The target is a bacterial B12-binding domain-containing protein.

Target sequence: MNVKLILPAPGEARAHLRGTIKYSLFPPLGLALLAAYLPDEDDVSIEDDHTERLHLDDSPDLVGIEVYVSAAHRAYELADHYRRRGIHVVLGGLHATACPDEAAQHADTVVTGPAEEAWPRFLADFRARRPKQLYRSEYRELDTVPLPRRDLIARNHYLVP

Starting binder, a 94-residue minibinder: SSLSEELKEAYREAIKELKEMVEKEMGLSVKEFKSLLSEIFDLFNSGKSSKDAIKEARELIKQYAKSKGNDIDEYMVAMMLDFILFIFLYLKSQ

Structure prediction before any mutation:
Amino acid sequence: MNVKLILPAPGEARAHLRGTIKYSLFPPLGLALLAAYLPDEDDVSIEDDHTERLHLDDSPDLVGIEVYVSAAHRAYELADHYRRRGIHVVLGGLHATACPDEAAQHADTVVTGPAEEAWPRFLADFRARRPKQLYRSEYRELDTVPLPRRDLIARNHYLVP
Amino acid sequence: SSLSEELKEAYREAIKELKEMVEKEMGLSVKEFKSLLSEIFDLFNSGKSSKDAIKEARELIKQYAKSKGNDIDEYMVAMMLDFILFIFLYLKSQ
């Protein structure tokens, strides 16, 4: 299975150039953790809109997008792009958790709360060709999760390496 | 290093960066910054929906900036909220 994980960047903040390097504060550790749930036979990539140009002419089987408050508009544009091409889009993150009904307008699947609990359940259902529209995560202790796939991110481009 | 240690370091850096943003963009003192965080955390713990808590937190950030004579734009407010939400969720997970 080919899976692409995206961290969108706020276009307006970058356009203003007001010390926007801080918008790339963290490597996408949440996405690197989600990538660790895919077996070695799957192809998984992470693209960070803050540090690189996205490759939008691809055809993955699944796209995951982390939605922050600051980048929700860009996240929905990217989601709509892939959905119009018949590609399954899953939205998660802080803003999708806060506004799940809004996120659902742009996604085939919405994950609310800490994704680590719901993500393996979603992946199993997706492989079985029966993904649900909504997955609600419960809070979990972090030390029960796999090691993040940091090899998929360019860590030297961030303020917190 | 373990995931736990890396999240802790990310948390420390988030606090540092948010403090600098709040001082630079809003003109808040350390005391005012702590008061702002406390009020926003109270909103998140209030039992209201996350959507309503976020909406009220946006207005509170703008009110604090305005009280110092600063007009802060909406995308900077939203970015500060991303840091605040991360910090809140990290602390809640401990």

Every structure and binding outcome described here is computed, not measured.

The first mutant has glutamine in place of Glu13 and asparagine in place of Glu17, and its predicted grip on the target is essentially unchanged. In the binder's first helix, Glu17 lies against target Leu25 and Glu13 grazes target Val160. Neither replacement holds a contact, the binder shifts, and its Ser93 leaves target Tyr139, so these contacts seem to be worth little. The starting design remains the template, the best design so far on which each mutant is built.

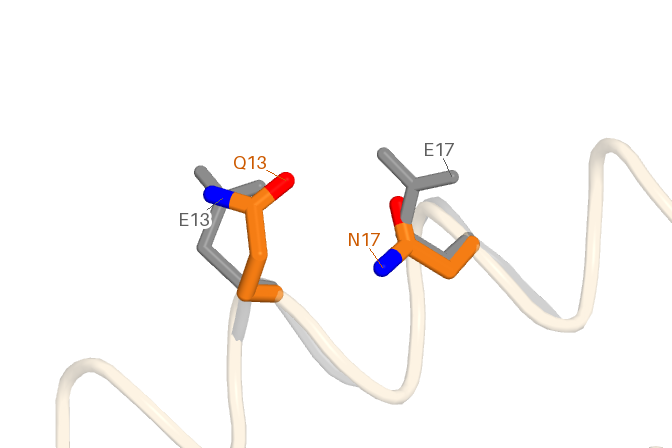
Gln13 and Asn17, with the old binder laid onto the new pose; old side chains are gray, new ones orange and target residues blue, though none is near enough to appear here. Each close-up shows one of several predicted models, with close polar atoms joined by dashes; a bond that most other predictions lack is treated as absent in the text.

With tryptophan in place of Tyr75 and aspartate in place of Phe83, both in helix 4, predicted affinity is preserved. The ring at 75 moves its contact from target Ala13 to Glu12, while Asp83 gives up the phenylalanine's packing against target Leu25 and Phe26. That hydrophobic patch may be dispensable, unless the tryptophan makes up for it. Neither edit is kept.

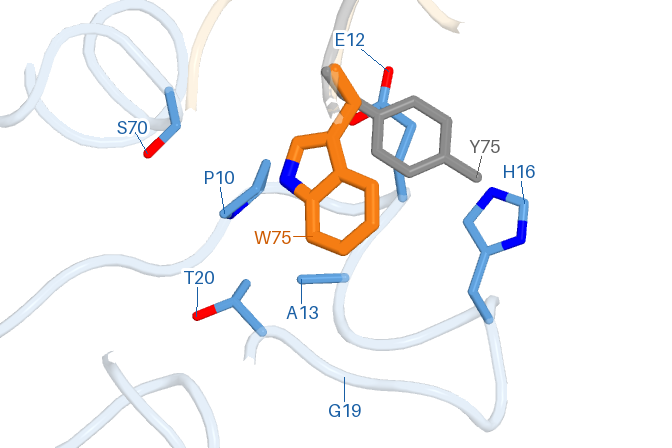
Tryptophan in place of Tyr75, near target Pro10, Glu12, Ala13 and His16.

Following two edits in helix 4, glutamate in place of Asp82 and glutamine in place of Phe86, the complex shows impaired binding in the prediction. In the template, Asp82 sits against target Tyr68 and Val69 and hydrogen-bonds to the backbone of Val69 and Ser70 and to the Ser70 side chain. Binder Phe86 only brushes target Leu94. The mutant cannot be placed on the target with confidence and is dropped. An extra methylene could push the carboxylate out of register with that loop, though the glutamine may share the blame.

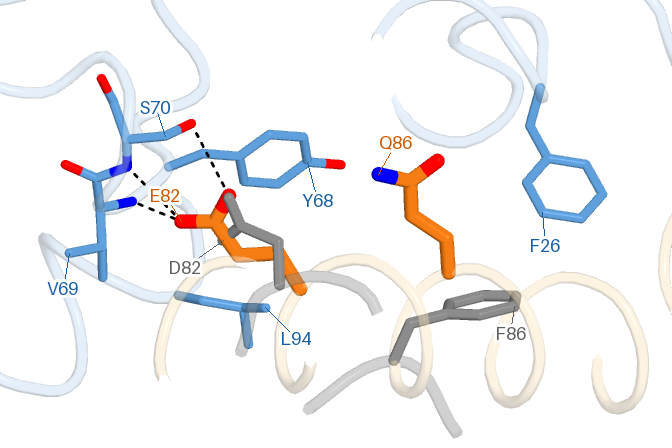
Glu82 and Gln86 in the binder, with target Phe26, Tyr68, Val69, Ser70 and Leu94.

Next come glycine in place of Ser50 and aspartate in place of Ala78, and the result is predicted to bind far more tightly than the template. In helix 3, Ser50 rests on target Ala98, whereas glycine just skims Ala98 and Cys99. In helix 4, Asp78 lies against target Val69 and Ser70 as the alanine does, and binder Ile54 now reaches Val69 too. Removing a side chain may let helix 3 settle closer, and aspartate may suit the loop's polar groups, but the two effects cannot be separated. This mutant becomes the template.

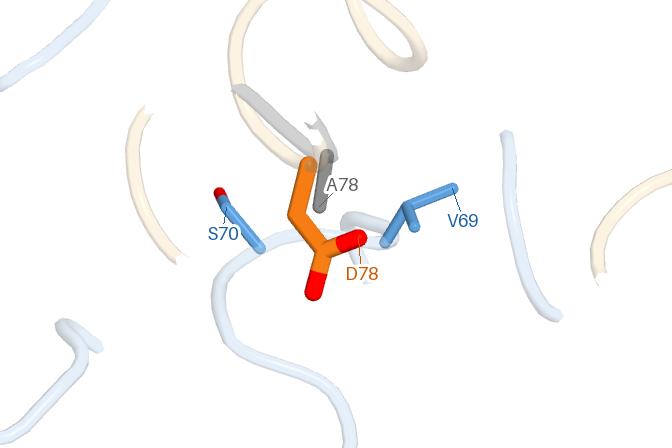
Aspartate in place of Ala78, beside target Val69 and Ser70.

Within the binder, serine in place of Glu17, glutamate in place of Asp82 and phenylalanine in place of Leu85 sharply decrease predicted affinity. No reliable pose emerges, and the template stands. Its Glu17 has no stable contact to lose, which points toward Asp82, with its hydrogen bonds, or Leu85, which rests on target Leu94. Both mutants carrying Glu82 have lost a defined pose, suggesting that the target loop needs the shorter acid, although neither isolates that edit.

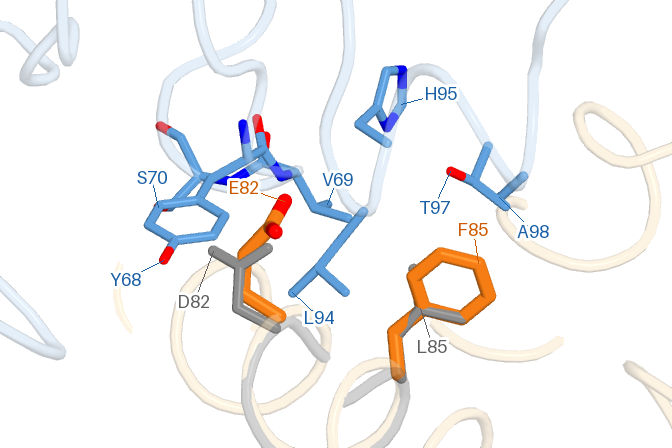
Glu82 and Phe85, laid onto the template's pose, with target Tyr68, Val69, Ser70, Leu94 and Ala98.

Putting glutamine in place of Glu6 leaves the template's modelled grip about the same. This helix 1 residue trades a salt bridge with target Arg150 for a hydrogen bond to it, and binder Tyr75 picks up target Ala13. A neutral polar partner apparently serves the arginine about as well as a charged one. The edit is not carried forward.

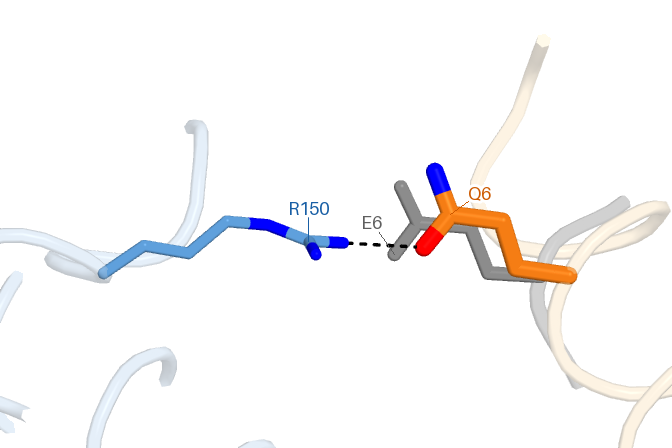
Glutamine in place of Glu6, with target Arg150.

Where arginine stands in place of Leu7, predicted affinity climbs. The leucine, in helix 1, has no lasting contact with the target, but the longer, positively charged arginine forms a salt bridge with target Glu116. Binder Tyr75 also gains target Ala13, but that contact brings no benefit in the previous mutant, so the charge pair is the likelier cause. Arg7 joins the template.

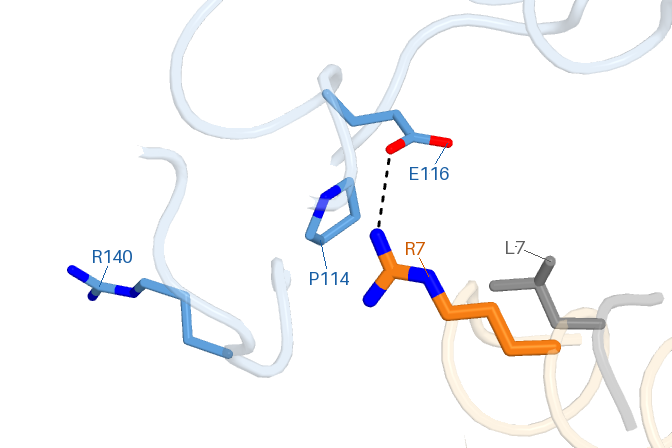
Arginine in place of Leu7, with target Pro114, Glu116 and Arg140.

With arginine in place of Glu25, tryptophan in place of Phe86 and valine in place of Ser93, the complex shows weaker computed binding. Position 25, in helix 1, engages the target in neither form. In helix 4, Trp86 keeps the contact with target Leu94 and Val93 the one with target Tyr139. The contacts do not explain the loss, and the edits are discarded.

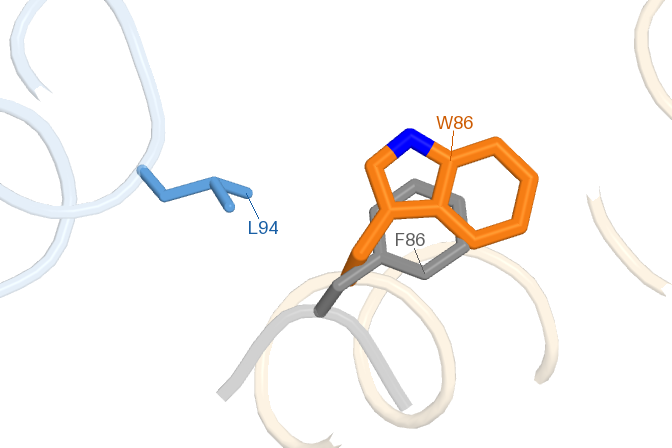
Tryptophan in place of Phe86, beside target Leu94.

The next mutant carries proline in place of Ser4 and isoleucine in place of Leu89, and is predicted to be a looser binder than the template. Position 4 loses a faint contact with target Glu141, while position 89 stays against target Thr97. Proline might disturb the start of helix 1, and a β-branched isoleucine is less comfortable than leucine in helix 4. Either could be responsible, and neither is kept.

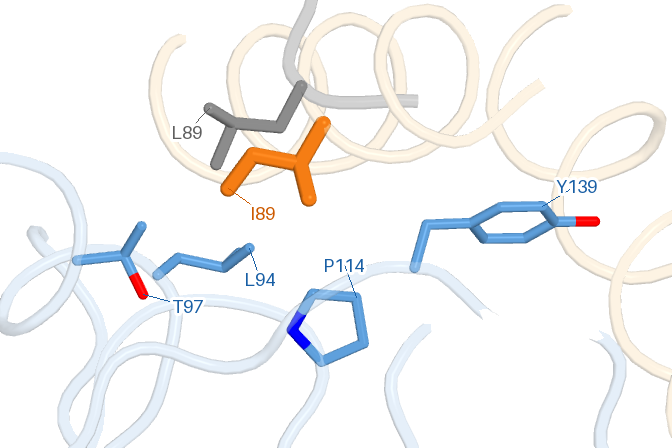
Isoleucine in place of Leu89, with target Leu94, Thr97, Pro114 and Tyr139.

Grafting on tyrosine in place of Leu3, leucine in place of Phe86 and phenylalanine in place of Leu89 leaves the predicted grip much as it is. In helix 1, Tyr3 covers the same target residues as the leucine: Leu33, Glu116 and Val145. The smaller Leu86 hardly reaches target Leu94, while the larger Phe89 spans both Leu94 and Thr97, and binder Ile54 loses target Val69. Moving the ring one turn along helix 4 may simply redistribute the hydrophobic packing. The template is retained.

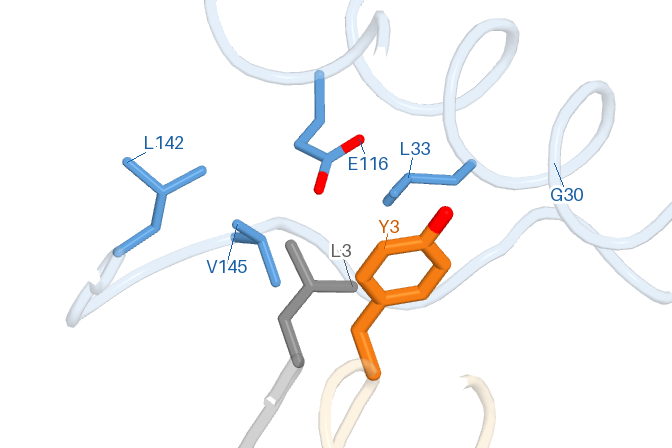
Tyrosine in place of Leu3, among target Leu33, Glu116, Leu142 and Val145.

With leucine in place of Ala10, proline in place of Arg58 and histidine in place of Phe86, predicted affinity falls steeply. The binder adopts a different pose. Position 10 goes from grazing target Phe26 to lying on Pro148 and Arg150, and position 86 leaves target Leu94 for Gly30 and a hydrogen bond to Glu116. Position 58 loses its light touch on target Val69. Proline cannot donate a backbone hydrogen bond and may distort helix 3, though any of the edits could contribute. New contacts in a rearranged complex need not be gains, and the mutant is set aside.

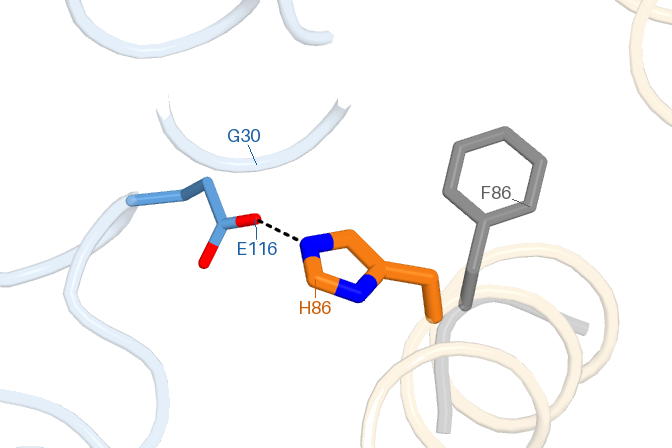
Histidine in place of Phe86, with target Gly30 and Glu116 and the old binder laid onto the new pose.

In helix 2 of the binder, leucine in place of Phe33 does not appreciably alter predicted affinity. Neither side chain holds on to the target, and the fold presumably tolerates the smaller hydrophobic residue. The template keeps Phe33.

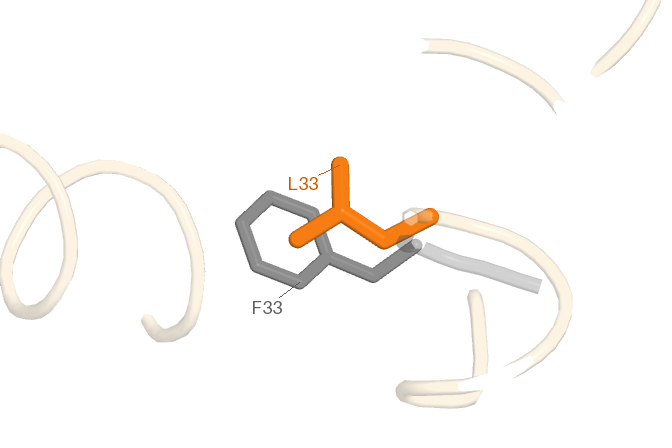
Leucine in place of Phe33, with no target residue near enough to draw.

Following another helix 2 edit, valine in place of Leu43, modelled binding is again about the same. This position also lacks a target partner before and after. Binder Tyr75 loses target Ala13 at no evident cost, a further sign that this contact matters little. The edit is not adopted.

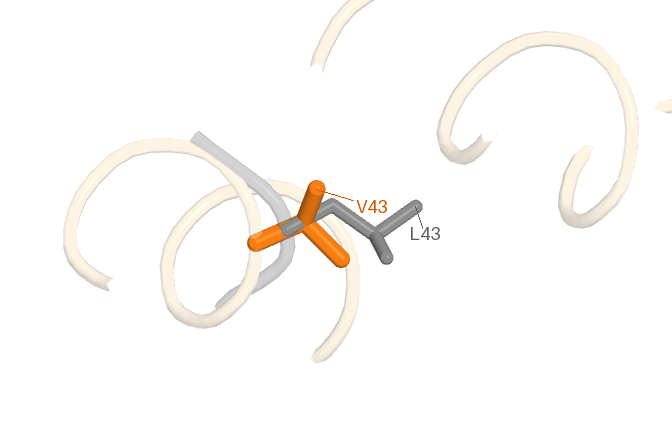
Valine in place of Leu43, with no target residue within drawing range.

Now the edits are glutamine in place of Glu13, valine in place of Lys51 and leucine in place of Ile54, and the mutant is a tighter predicted binder than the template. In helix 3, Lys51 only skims target Cys99 and Glu102, whereas Val51 nestles against both. Leu54 keeps the isoleucine's contact with target Val69, although binder Leu81 loses its own, and Gln13 gives up a marginal contact with target Phe26. A compact side chain seating better than a flexible lysine is a plausible explanation, but the valine is not tested alone. All three edits enter the template.

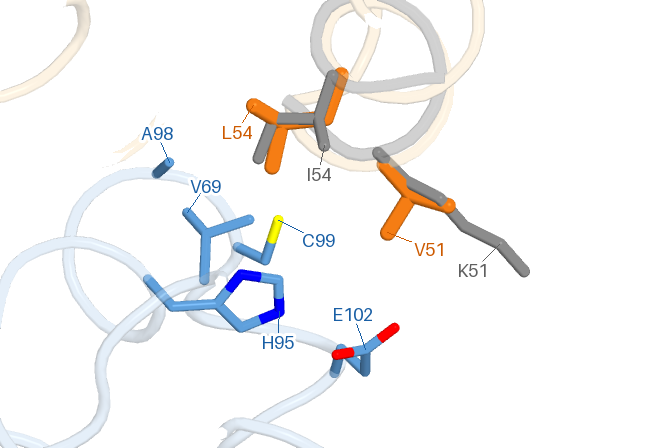
Leu54 and Val51 in the binder, with target Val69, His95, Ala98, Cys99 and Glu102.

Together, phenylalanines in place of Arg7, Tyr75 and Leu85 greatly decrease the binder's computed affinity. Phe7 touches target Leu142, abandoning the arginine's packing on Pro114 and its salt bridge with Glu116. Phe75 still meets target Pro10, Glu12 and Tyr23, and Phe85 still meets target Leu94 and Ala98. Elsewhere, binder Ala10 gains target Phe26, but binder Leu3, Val51 and Phe86 lose target Glu116, Glu102 and Leu94, respectively. Given the earlier gain from Arg7 alone, the missing salt bridge probably counts, and a ring at 85 may also crowd its neighbor off Leu94. None of the edits is kept.

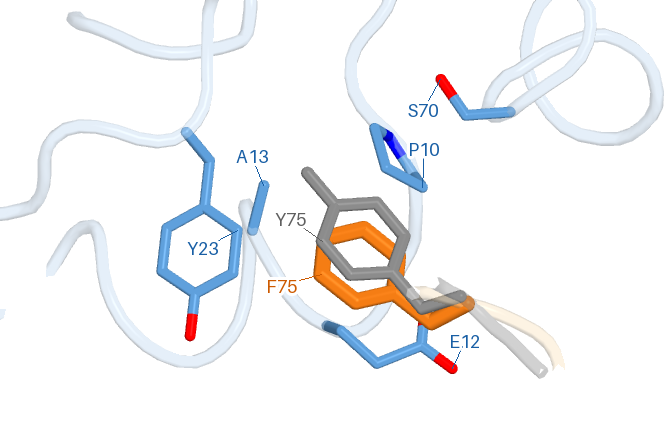
Phenylalanine in place of Tyr75, with target Pro10, Glu12, Ala13, Tyr23 and Ser70.

Introducing valine in place of Gly50 greatly loosens the predicted grip. Valine presses on target Ala98 and Cys99, which glycine only brushes, and the adjacent binder Val51 loses both Cys99 and Glu102. A new contact between binder Met21 and target Tyr23 does not compensate. This single edit seems to act as a wedge, holding helix 3 off a surface it would otherwise approach closely. Gly50 stays.

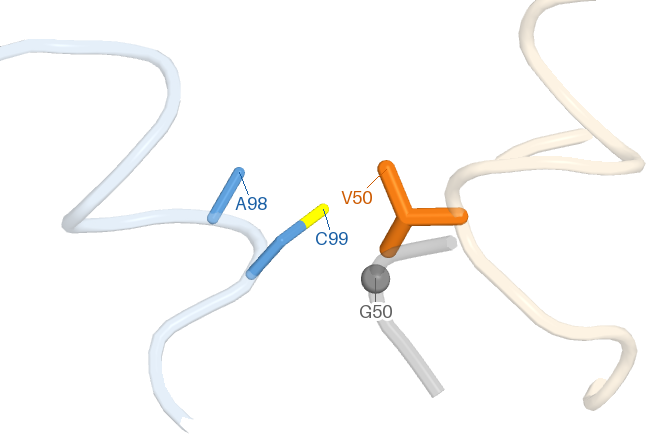
Valine in place of Gly50, beside target Ala98 and Cys99.

Where threonine goes in place of Gly50 and phenylalanine in place of Met76, expected affinity drops sharply. Thr50 sits on target Ala98 and hydrogen-bonds to its backbone, but binder Val51 loses target Glu102 and binder Leu54 loses target Val69. Position 76, in helix 4, has no persistent contact either way. Threonine is shaped much like valine, so bulk at 50 is again the likely problem, even with a hydrogen bond on offer. The template is unchanged.

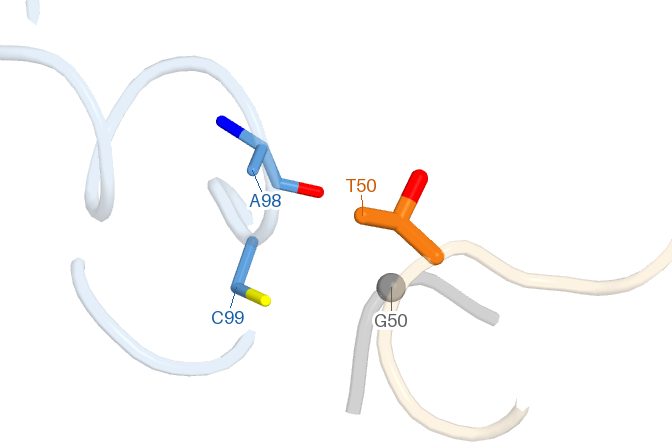
Threonine in place of Gly50, beside target Ala98 and Cys99.

With tyrosine in place of Phe86, the complex shows essentially unchanged binding in the prediction. The ring still rests on target Leu94, and binder Met21 gains target Tyr23. The added hydroxyl appears to be tolerated without finding a useful partner, and the edit is not taken up.

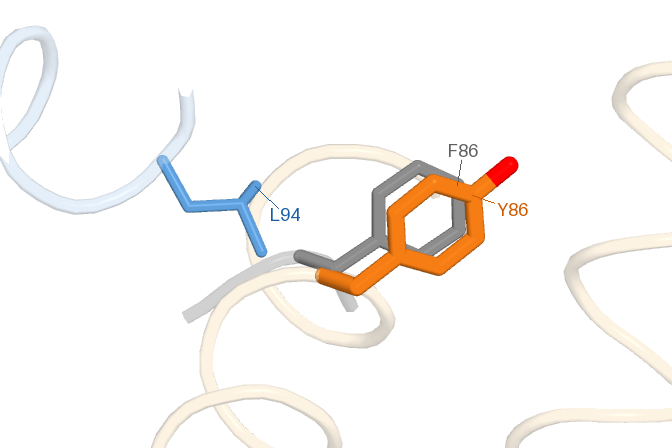
Tyrosine in place of Phe86, beside target Leu94.

The best design overall therefore carries Arg7, Gln13, Gly50, Val51, Leu54 and Asp78. It is predicted to bind far better than the starting design, with a confidently modelled interface.

Final sequence: SSLSEERKEAYRQAIKELKEMVEKEMGLSVKEFKSLLSEIFDLFNSGKSGVDALKEARELIKQYAKSKGNDIDEYMVDMMLDFILFIFLYLKSQ

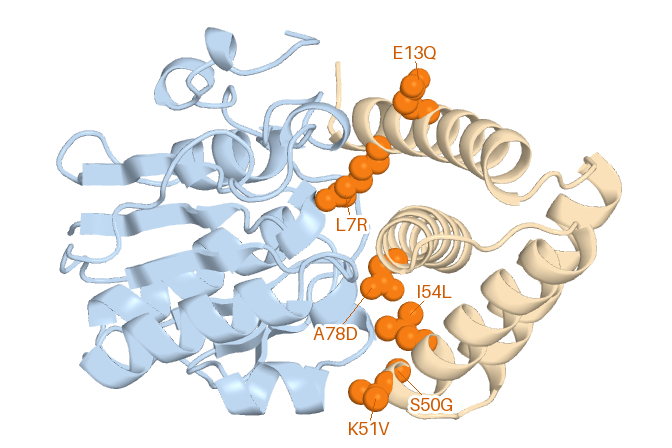
The whole final complex, with the target pale blue, the binder pale orange and the side chains that differ from the start as orange spheres.

The predictions favor a binder whose fourth helix carries most of the interface. At its center is Asp82, a short acid hydrogen-bonded to the target's Val69–Ser70 loop, with Asp78 alongside. Toward one end, binder Tyr75 and Met79 lay aromatic and hydrophobic surface against target Tyr23. Toward the other, binder Leu85, Phe86 and Leu89 cover target Leu94, Thr97 and Ala98, and binder Ser93 meets target Tyr139. Tyrosine serves about as well as phenylalanine at 86.

On helix 1, the predictions favor leucine or perhaps tyrosine at 3, against target Val145, and arginine at 7 to pair with target Glu116. On helix 3, they favor glycine at 50, apparently so that the aliphatic Val51 can reach target Cys99 and Glu102 while Leu54 rests on target Val69. The conservative edits in helix 2 make little predicted difference.

The clearest thing to avoid is a branched side chain at binder position 50, even one that adds contacts of its own. The predictions also argue against lengthening Asp82, giving up Arg7, putting phenylalanine at 85 and placing proline in the helices, although each of these is seen only in company with other edits.